# Reading a minibinder's interface with a Holdemania phage holin

A methionine lies midway along the helical site on this target, a phage holin from Holdemania, with hydrophobic and charged side chains nearby. The binder is a 91-residue miniprotein with two helices. All complexes here are models, and all binding outcomes are predictions drawn from them.

Target sequence: MLEFISTHIMEFGWTCIVGILAMLYKTIQKNFKKVLADNQNMKFGVQAVLHDRLIQKCTYIIQRGHVTTDDLDELEELNKPYKALGGNGTVKTALEKVKQLPLK

Starting binder: SLEIIIKMIEFDLKITAIIIEILEKQLEELEEIEKALKNQKGPKSKNIKKNIKEVKKNKKMVRILIKALKAYYRINKRLLKRVKKEAAKRQ

Structure prediction before any mutation:
Amino acid sequence: MLEFISTHIMEFGWTCIVGILAMLYKTIQKNFKKVLADNQNMKFGVQAVLHDRLIQKCTYIIQRGHVTTDDLDELEELNKPYKALGGNGTVKTALEKVKQLPLK
Amino acid sequence: SLEIIIKMIEFDLKITAIIIEILEKQLEELEEIEKALKNQKGPKSKNIKKNIKEVKKNKKMVRILIKALKAYYRINKRLLKRVKKEAAKRQ
């Protein structure tokens, strides 16, 4: 049951993330010169990718019911640049929930 | 379904690496633009000073984007190794 639900969430999450990255890639390939002038769209796109990846990872850890030091290190490695790009809100709440889980 | 997840992560890694390479080229171009603006002869006008400030702001943003995507790449590459190991166990 849990493994089946977790697999479907992971497939949906990765599909969304890959779709966003493919759109960014197509934008860059089609109009490379304009990417120099469009740093703000790149900022928002990378924020969205990091947001979804962080939420996906936190959701998996919460459903698993425990957290490891490797999980926390990986979450921080993603969250630090996410915050530098102006990310906030829902990811902070998910990280707080993960930090309250039993450490294994 | 682990095979589908593996293929999606592999594609994600490929695209991420290409975006990083493009951003690194963008950073090089911004460095050359900044050098050209700073090397203009004579007193620096208000417009030149503004353009230098904008180039520095853009360089900072591109550096943050590269660092973010490199961290994203590393985490996903580690995940790919774990998922491949799990898939091998199930065979």

Mutations are always in the binder, and each mutant is compared with the parent, the best design so far.

## The loop and the second helix

Note on glycine 42 to methionine: predicted binding stays put. This loop position makes no steady target contact with either residue, so the added hydrophobic side chain apparently has nothing to bury against. The parent stays.

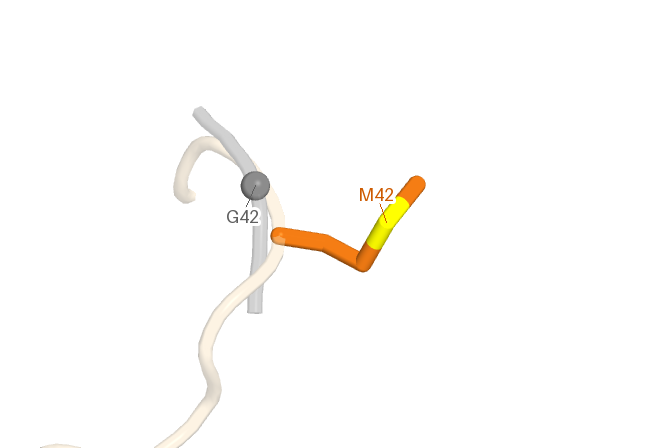
Glycine 42 to methionine, with the old binder overlaid on the new pose and no target residue near enough to draw; close-ups show old side chains in gray, new in orange and target residues in blue. Each close-up shows one of several predicted models, with close polar atoms joined by dashes; some don't hold up in repeat predictions, and the text doesn't count them.

Owing to valine 62 to threonine and isoleucine 75 to valine, the modeled complex strengthens. Position 62 still only grazes target Asn39, although a hydroxyl may suit that polar neighbor. The smaller Val75 keeps isoleucine's contacts with target Glu74, Glu77 and Leu78. Neither mutation can be credited alone, and both enter the parent.

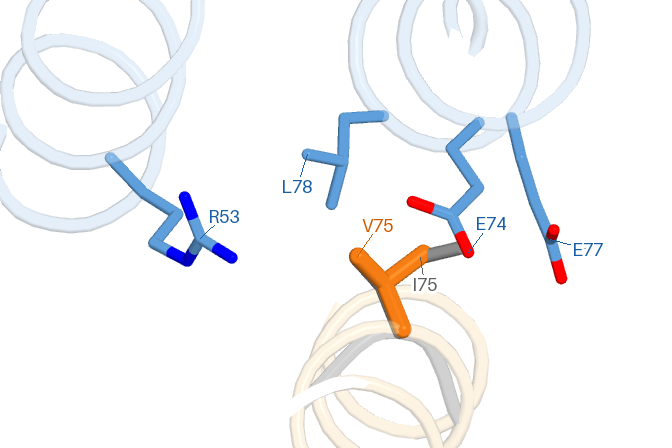
Isoleucine 75 to valine beside target Arg53, Glu74, Glu77 and Leu78.

Arginine 74 to histidine has no real effect on predicted binding. Arginine forms a salt bridge with target Glu77, which the shorter, mostly neutral histidine only brushes. That bridge seems dispensable, but the parent keeps Arg74.

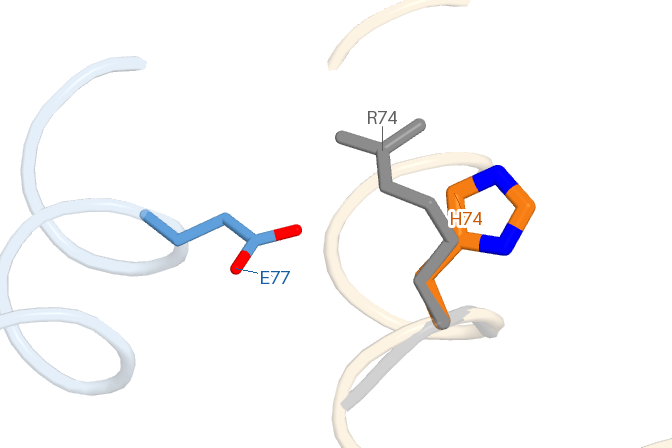
Arginine 74 to histidine beside target Glu77.

## Around target Met42 and Pro81

The consequence of asparagine 58 to serine and leucine 65 to threonine is weakened predicted binding. Leu65 rests against target Met42, Val46 and Leu85, while threonine reaches only Val46. Ser58 also loosens asparagine's contact with target Leu36. Shorter side chains probably leave this surface underfilled, and both are dropped.

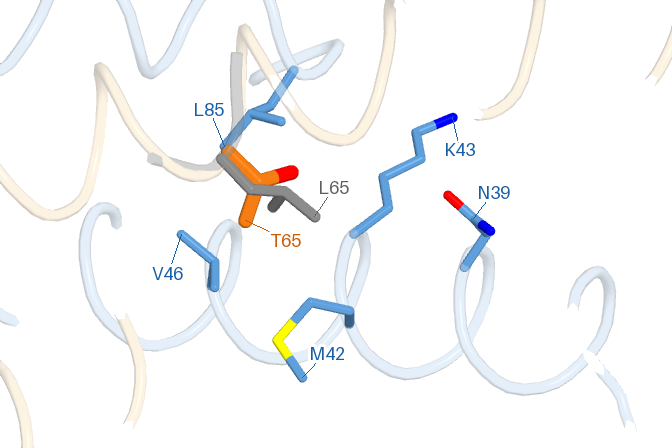
Leucine 65 to threonine with target Asn39, Met42, Lys43, Val46 and Leu85.

Next come serine 1 to leucine and alanine 71 to valine, and predicted affinity worsens. Position 1 loses its backbone hydrogen bond to target Glu11. Val71 adds target Pro81 to alanine's contact with Glu77, but binder Ile64 leaves target Ala84. An added contact need not mean a better fit, and neither mutation is kept.

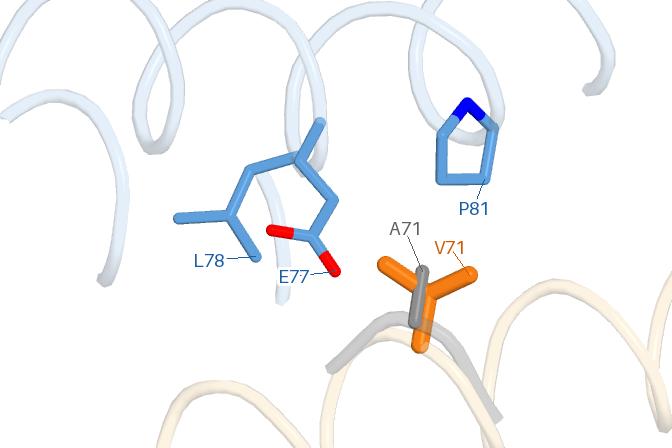
Alanine 71 to valine near target Glu77, Leu78 and Pro81.

The mutant with leucine 23 to valine, leucine 65 to lysine and leucine 79 to alanine loses a great deal of predicted strength against the parent. Val23 gives up target Ile28, and Ala79 gives up target Trp14. Lys65 hydrogen-bonds to target Asn39 but loses Leu85 and brings charge beside Met42 and Val46. Reduced hydrophobic burial is a plausible cause, and the set is discarded.

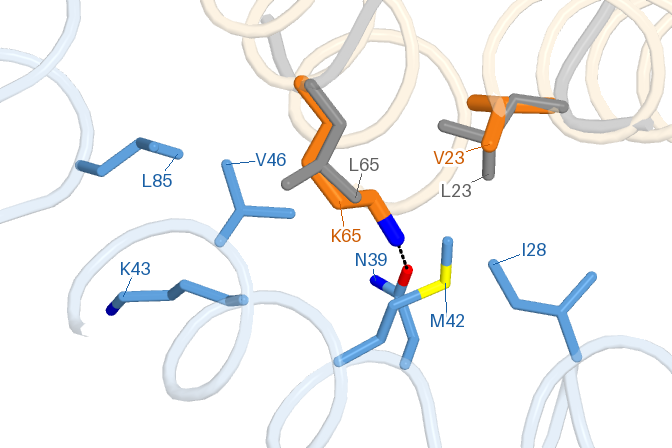
Leucine 65 to lysine and leucine 23 to valine with target Ile28, Asn39, Met42, Val46 and Leu85.

## Along both helices

Note on asparagine 51 to glutamine: predicted binding goes up. Neither amide makes a steady target contact, though binder Leu23 moves from target Ile28 to Met42. Glutamine generally suits a helix better than asparagine, which may help, but the contacts offer no direct explanation. Gln51 joins the parent.

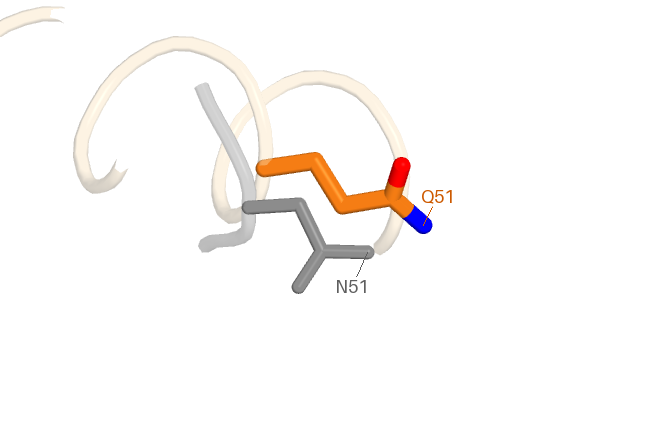
Asparagine 51 to glutamine, with no target residue close enough to draw.

With alanine 68 to arginine and alanine 71 to glycine, the modeled complex holds about as well as before. Arg68 retains target Pro81 and adds Lys80, while Gly71 nearly lets go of target Glu77. The pose is different, so this says little about whether arginine fits the original arrangement. Both alanines stay.

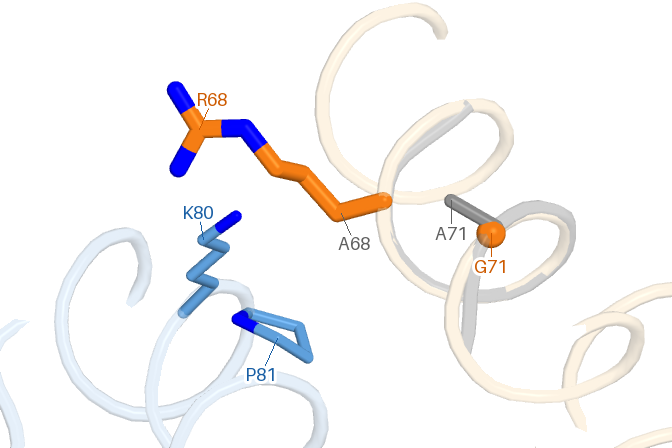
Alanine 68 to arginine and alanine 71 to glycine near target Lys80 and Pro81, with the old binder overlaid on the new pose.

Isoleucine 15 to arginine, methionine 61 to arginine and alanine 71 to glutamate are together strongly unfavorable for predicted binding. In the parent, these positions meet target Leu21, Asn39 and Lys43, and Glu77, respectively. The mutant has no reliable pose, so its contacts are unknown. Arginine near Lys43 and glutamate near Glu77 could both be repelled. None is kept.

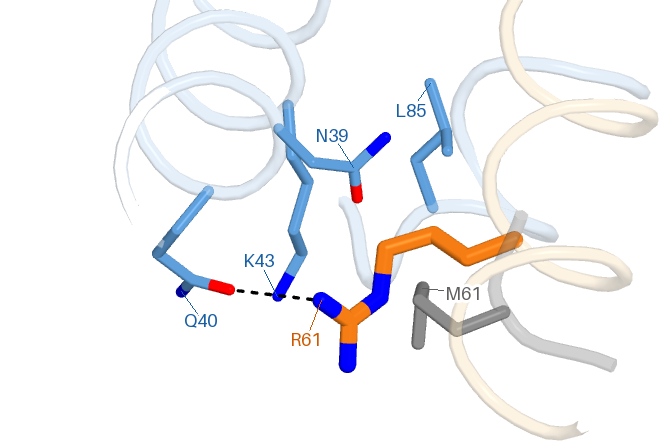
Methionine 61 to arginine with target Asn39, Gln40, Lys43 and Leu85.

The consequence of isoleucine 19 to leucine, leucine 30 to phenylalanine and arginine 82 to threonine is much weaker predicted binding. Isoleucine's contacts with target Tyr25 and Ile28 become glancing, perhaps because leucine branches differently. Phe30 still meets target Leu36. Thr82 escapes the like charge of target Lys57 but forfeits the salt bridge to Glu74. The parent is unchanged.

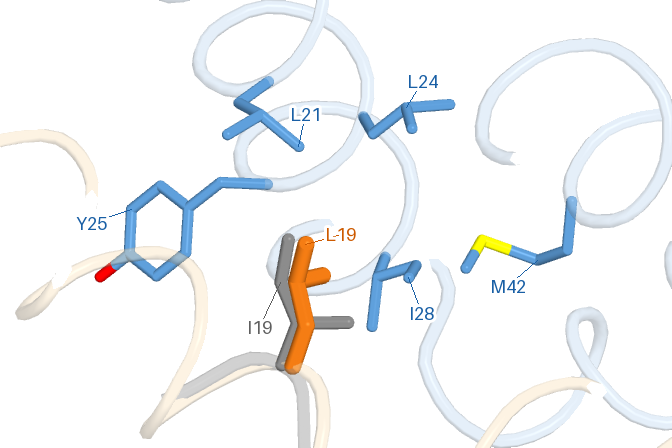
Isoleucine 19 to leucine near target Leu21, Leu24, Tyr25, Ile28 and Met42.

## Target Val46, Arg53 and their neighbors

For isoleucine 22 to valine, leucine 65 to tyrosine and glutamate 86 to aspartate, predicted affinity worsens. Val22 loses target Ile28 and Phe32, and position 86 has no steady contact either way. Tyr65 keeps leucine's partners, adds target Lys43 and hydrogen-bonds to Asn39, but binder Met61 loses Lys43. The ring may crowd its neighbor, or the loss at position 22 may dominate. All are dropped.

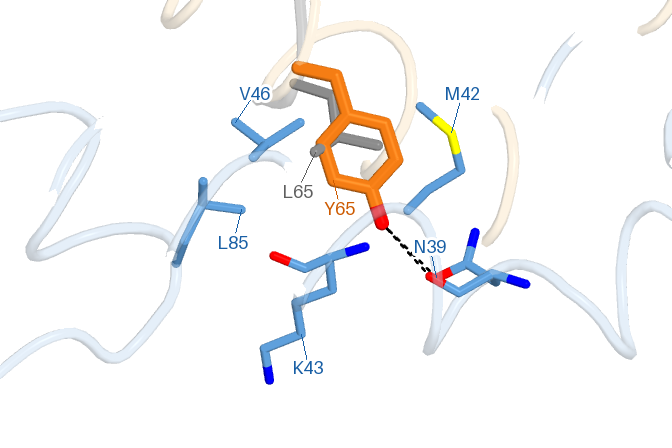
Leucine 65 to tyrosine among target Asn39, Met42, Lys43, Val46 and Leu85.

The mutant with leucine 30 to phenylalanine, arginine 74 to methionine and valine 75 to tyrosine loses predicted strength. Phe30 again keeps target Leu36, and Met74 drops the bridge to Glu77. Tyr75 leaves target Glu77 and reaches Arg53 and Lys57, while binder Tyr72 loses target Leu78. Since histidine at 74 is tolerated, the added rings are likelier culprits. The parent stays.

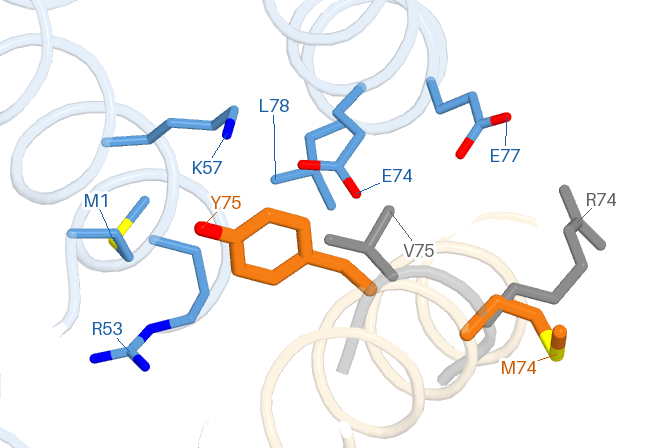
Valine 75 to tyrosine and arginine 74 to methionine near target Arg53, Lys57, Glu74, Glu77 and Leu78.

Note on tyrosine 72 to methionine, arginine 82 to tryptophan and glutamate 86 to isoleucine: predicted binding falls sharply, and no trustworthy pose emerges. The parent's Tyr72 nestles among target Val49, Leu50, Arg53 and Leu78, its Arg82 pairs with Glu74, and its Glu86 has no steady partner. Losing the ring and the salt bridge together may be too much, and the mutant is set aside.

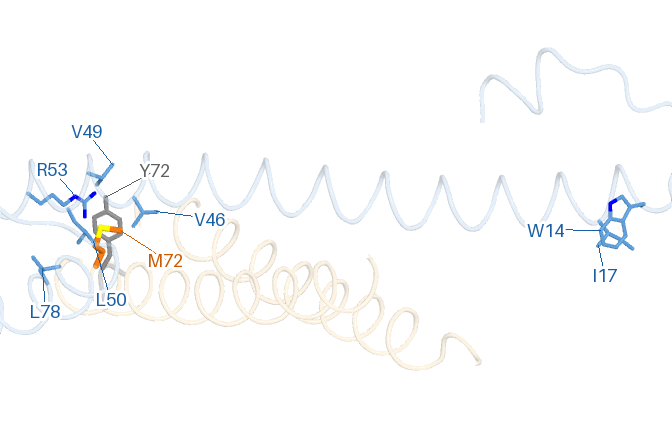
Tyrosine 72 to methionine with target Val46, Val49, Leu50, Arg53 and Leu78.

Owing to isoleucine 33 to leucine, lysine 46 to proline and leucine 65 to methionine, the modeled complex strengthens. Leu33 meets target Phe32 and Val35, where isoleucine had no steady partner, while position 46 remains out of contact. Met65 keeps target Met42, Val46 and Leu85 and adds Lys43, plausibly helped by its flexible, nonpolar chain.

The pose also shifts. Binder Ala36 and Leu37 reach target Ile28, and Gln51 reaches Phe32, while binder Tyr72 loses target Leu50 and Leu78. Credit cannot be divided, and all three mutations carry forward.

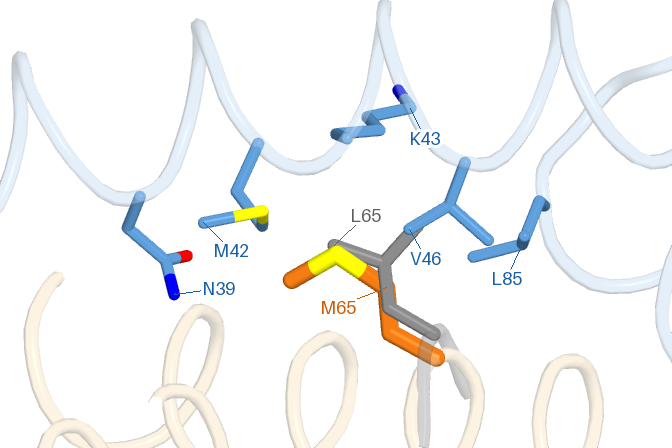
Leucine 65 to methionine with target Met42, Lys43, Val46 and Leu85, the old binder overlaid on the new pose.

## Target Tyr25 and Gln29

Lysine 41 to proline, asparagine 47 to lysine and tyrosine 72 to isoleucine have no net effect on predicted binding. Pro41 gains target Leu21, and Lys47 hydrogen-bonds to target Tyr25 and Gln29, which asparagine only skims. Ile72 trades target Val49 and Arg53 for Leu50 and Leu78, and binder Asn76 loses its hydrogen bond to Arg53. Gains and losses may cancel, and the parent stands.

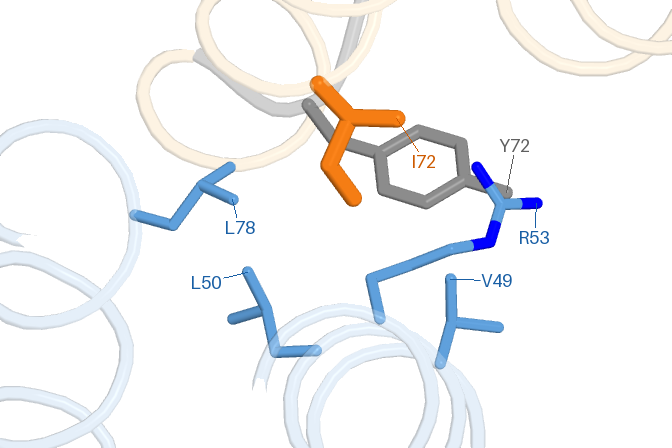
Tyrosine 72 to isoleucine among target Val49, Leu50, Arg53 and Leu78.

The consequence of isoleucine 19 to asparagine, lysine 41 to proline and asparagine 47 to lysine is strengthened predicted binding. Asn19 settles against target Met42, which isoleucine only brushes in this parent, and Pro41 now lightly touches target Leu21. The longer Lys47 again hydrogen-bonds to target Tyr25 and Gln29. Adding Asn19, retaining Tyr72, or both could explain the difference from the previous mutant. All three mutations are kept.

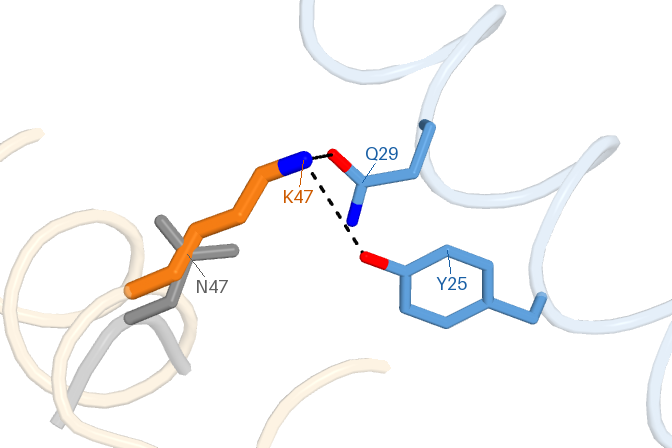
Asparagine 47 to lysine with target Tyr25 and Gln29.

## What this target wants

That last mutant is the best overall, with a confidently modeled interface and far better predicted binding than the start.

Final binder: SLEIIIKMIEFDLKITAINIEILEKQLEELEELEKALKNQPGPKSPKIKKQIKEVKKNKKMTRIMIKALKAYYRVNKRLLKRVKKEAAKRQ

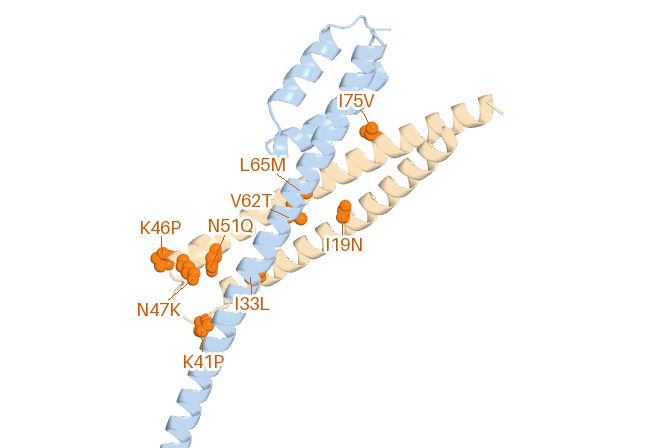
The final complex, target pale blue and binder pale orange, with side chains that differ from the start as orange spheres.

The predictions favor hydrophobic coverage from both binder helices. Position 65 appears to want a long, flexible, nonpolar side chain against target Met42, Val46 and Leu85. Binder Ile22 and Leu23 also cover Met42, while Leu33 and Leu37 cover the target's Ile28, Phe32 and Val35 patch. Position 72 works with a large hydrophobic residue, here tyrosine against target Val49 and Arg53, with compact residues nearby at 71 and 75.

Polar partners complete the favored interface. Binder Lys47 and Gln51 hydrogen-bond to target Gln29, Gln26 and Thr62 to target Asn39, and Asn76 to target Arg53. Binder Arg78 and Arg82 provide positive charge for the target's acidic Glu74 and Glu77 patch.

The predictions argue against short, charged or aromatic residues at 65, extra bulk at 71 or 75, trimming 22 or 23, replacing Arg82, and placing like charges together. Each warning comes from combined mutations, so treat it as a lead to test singly.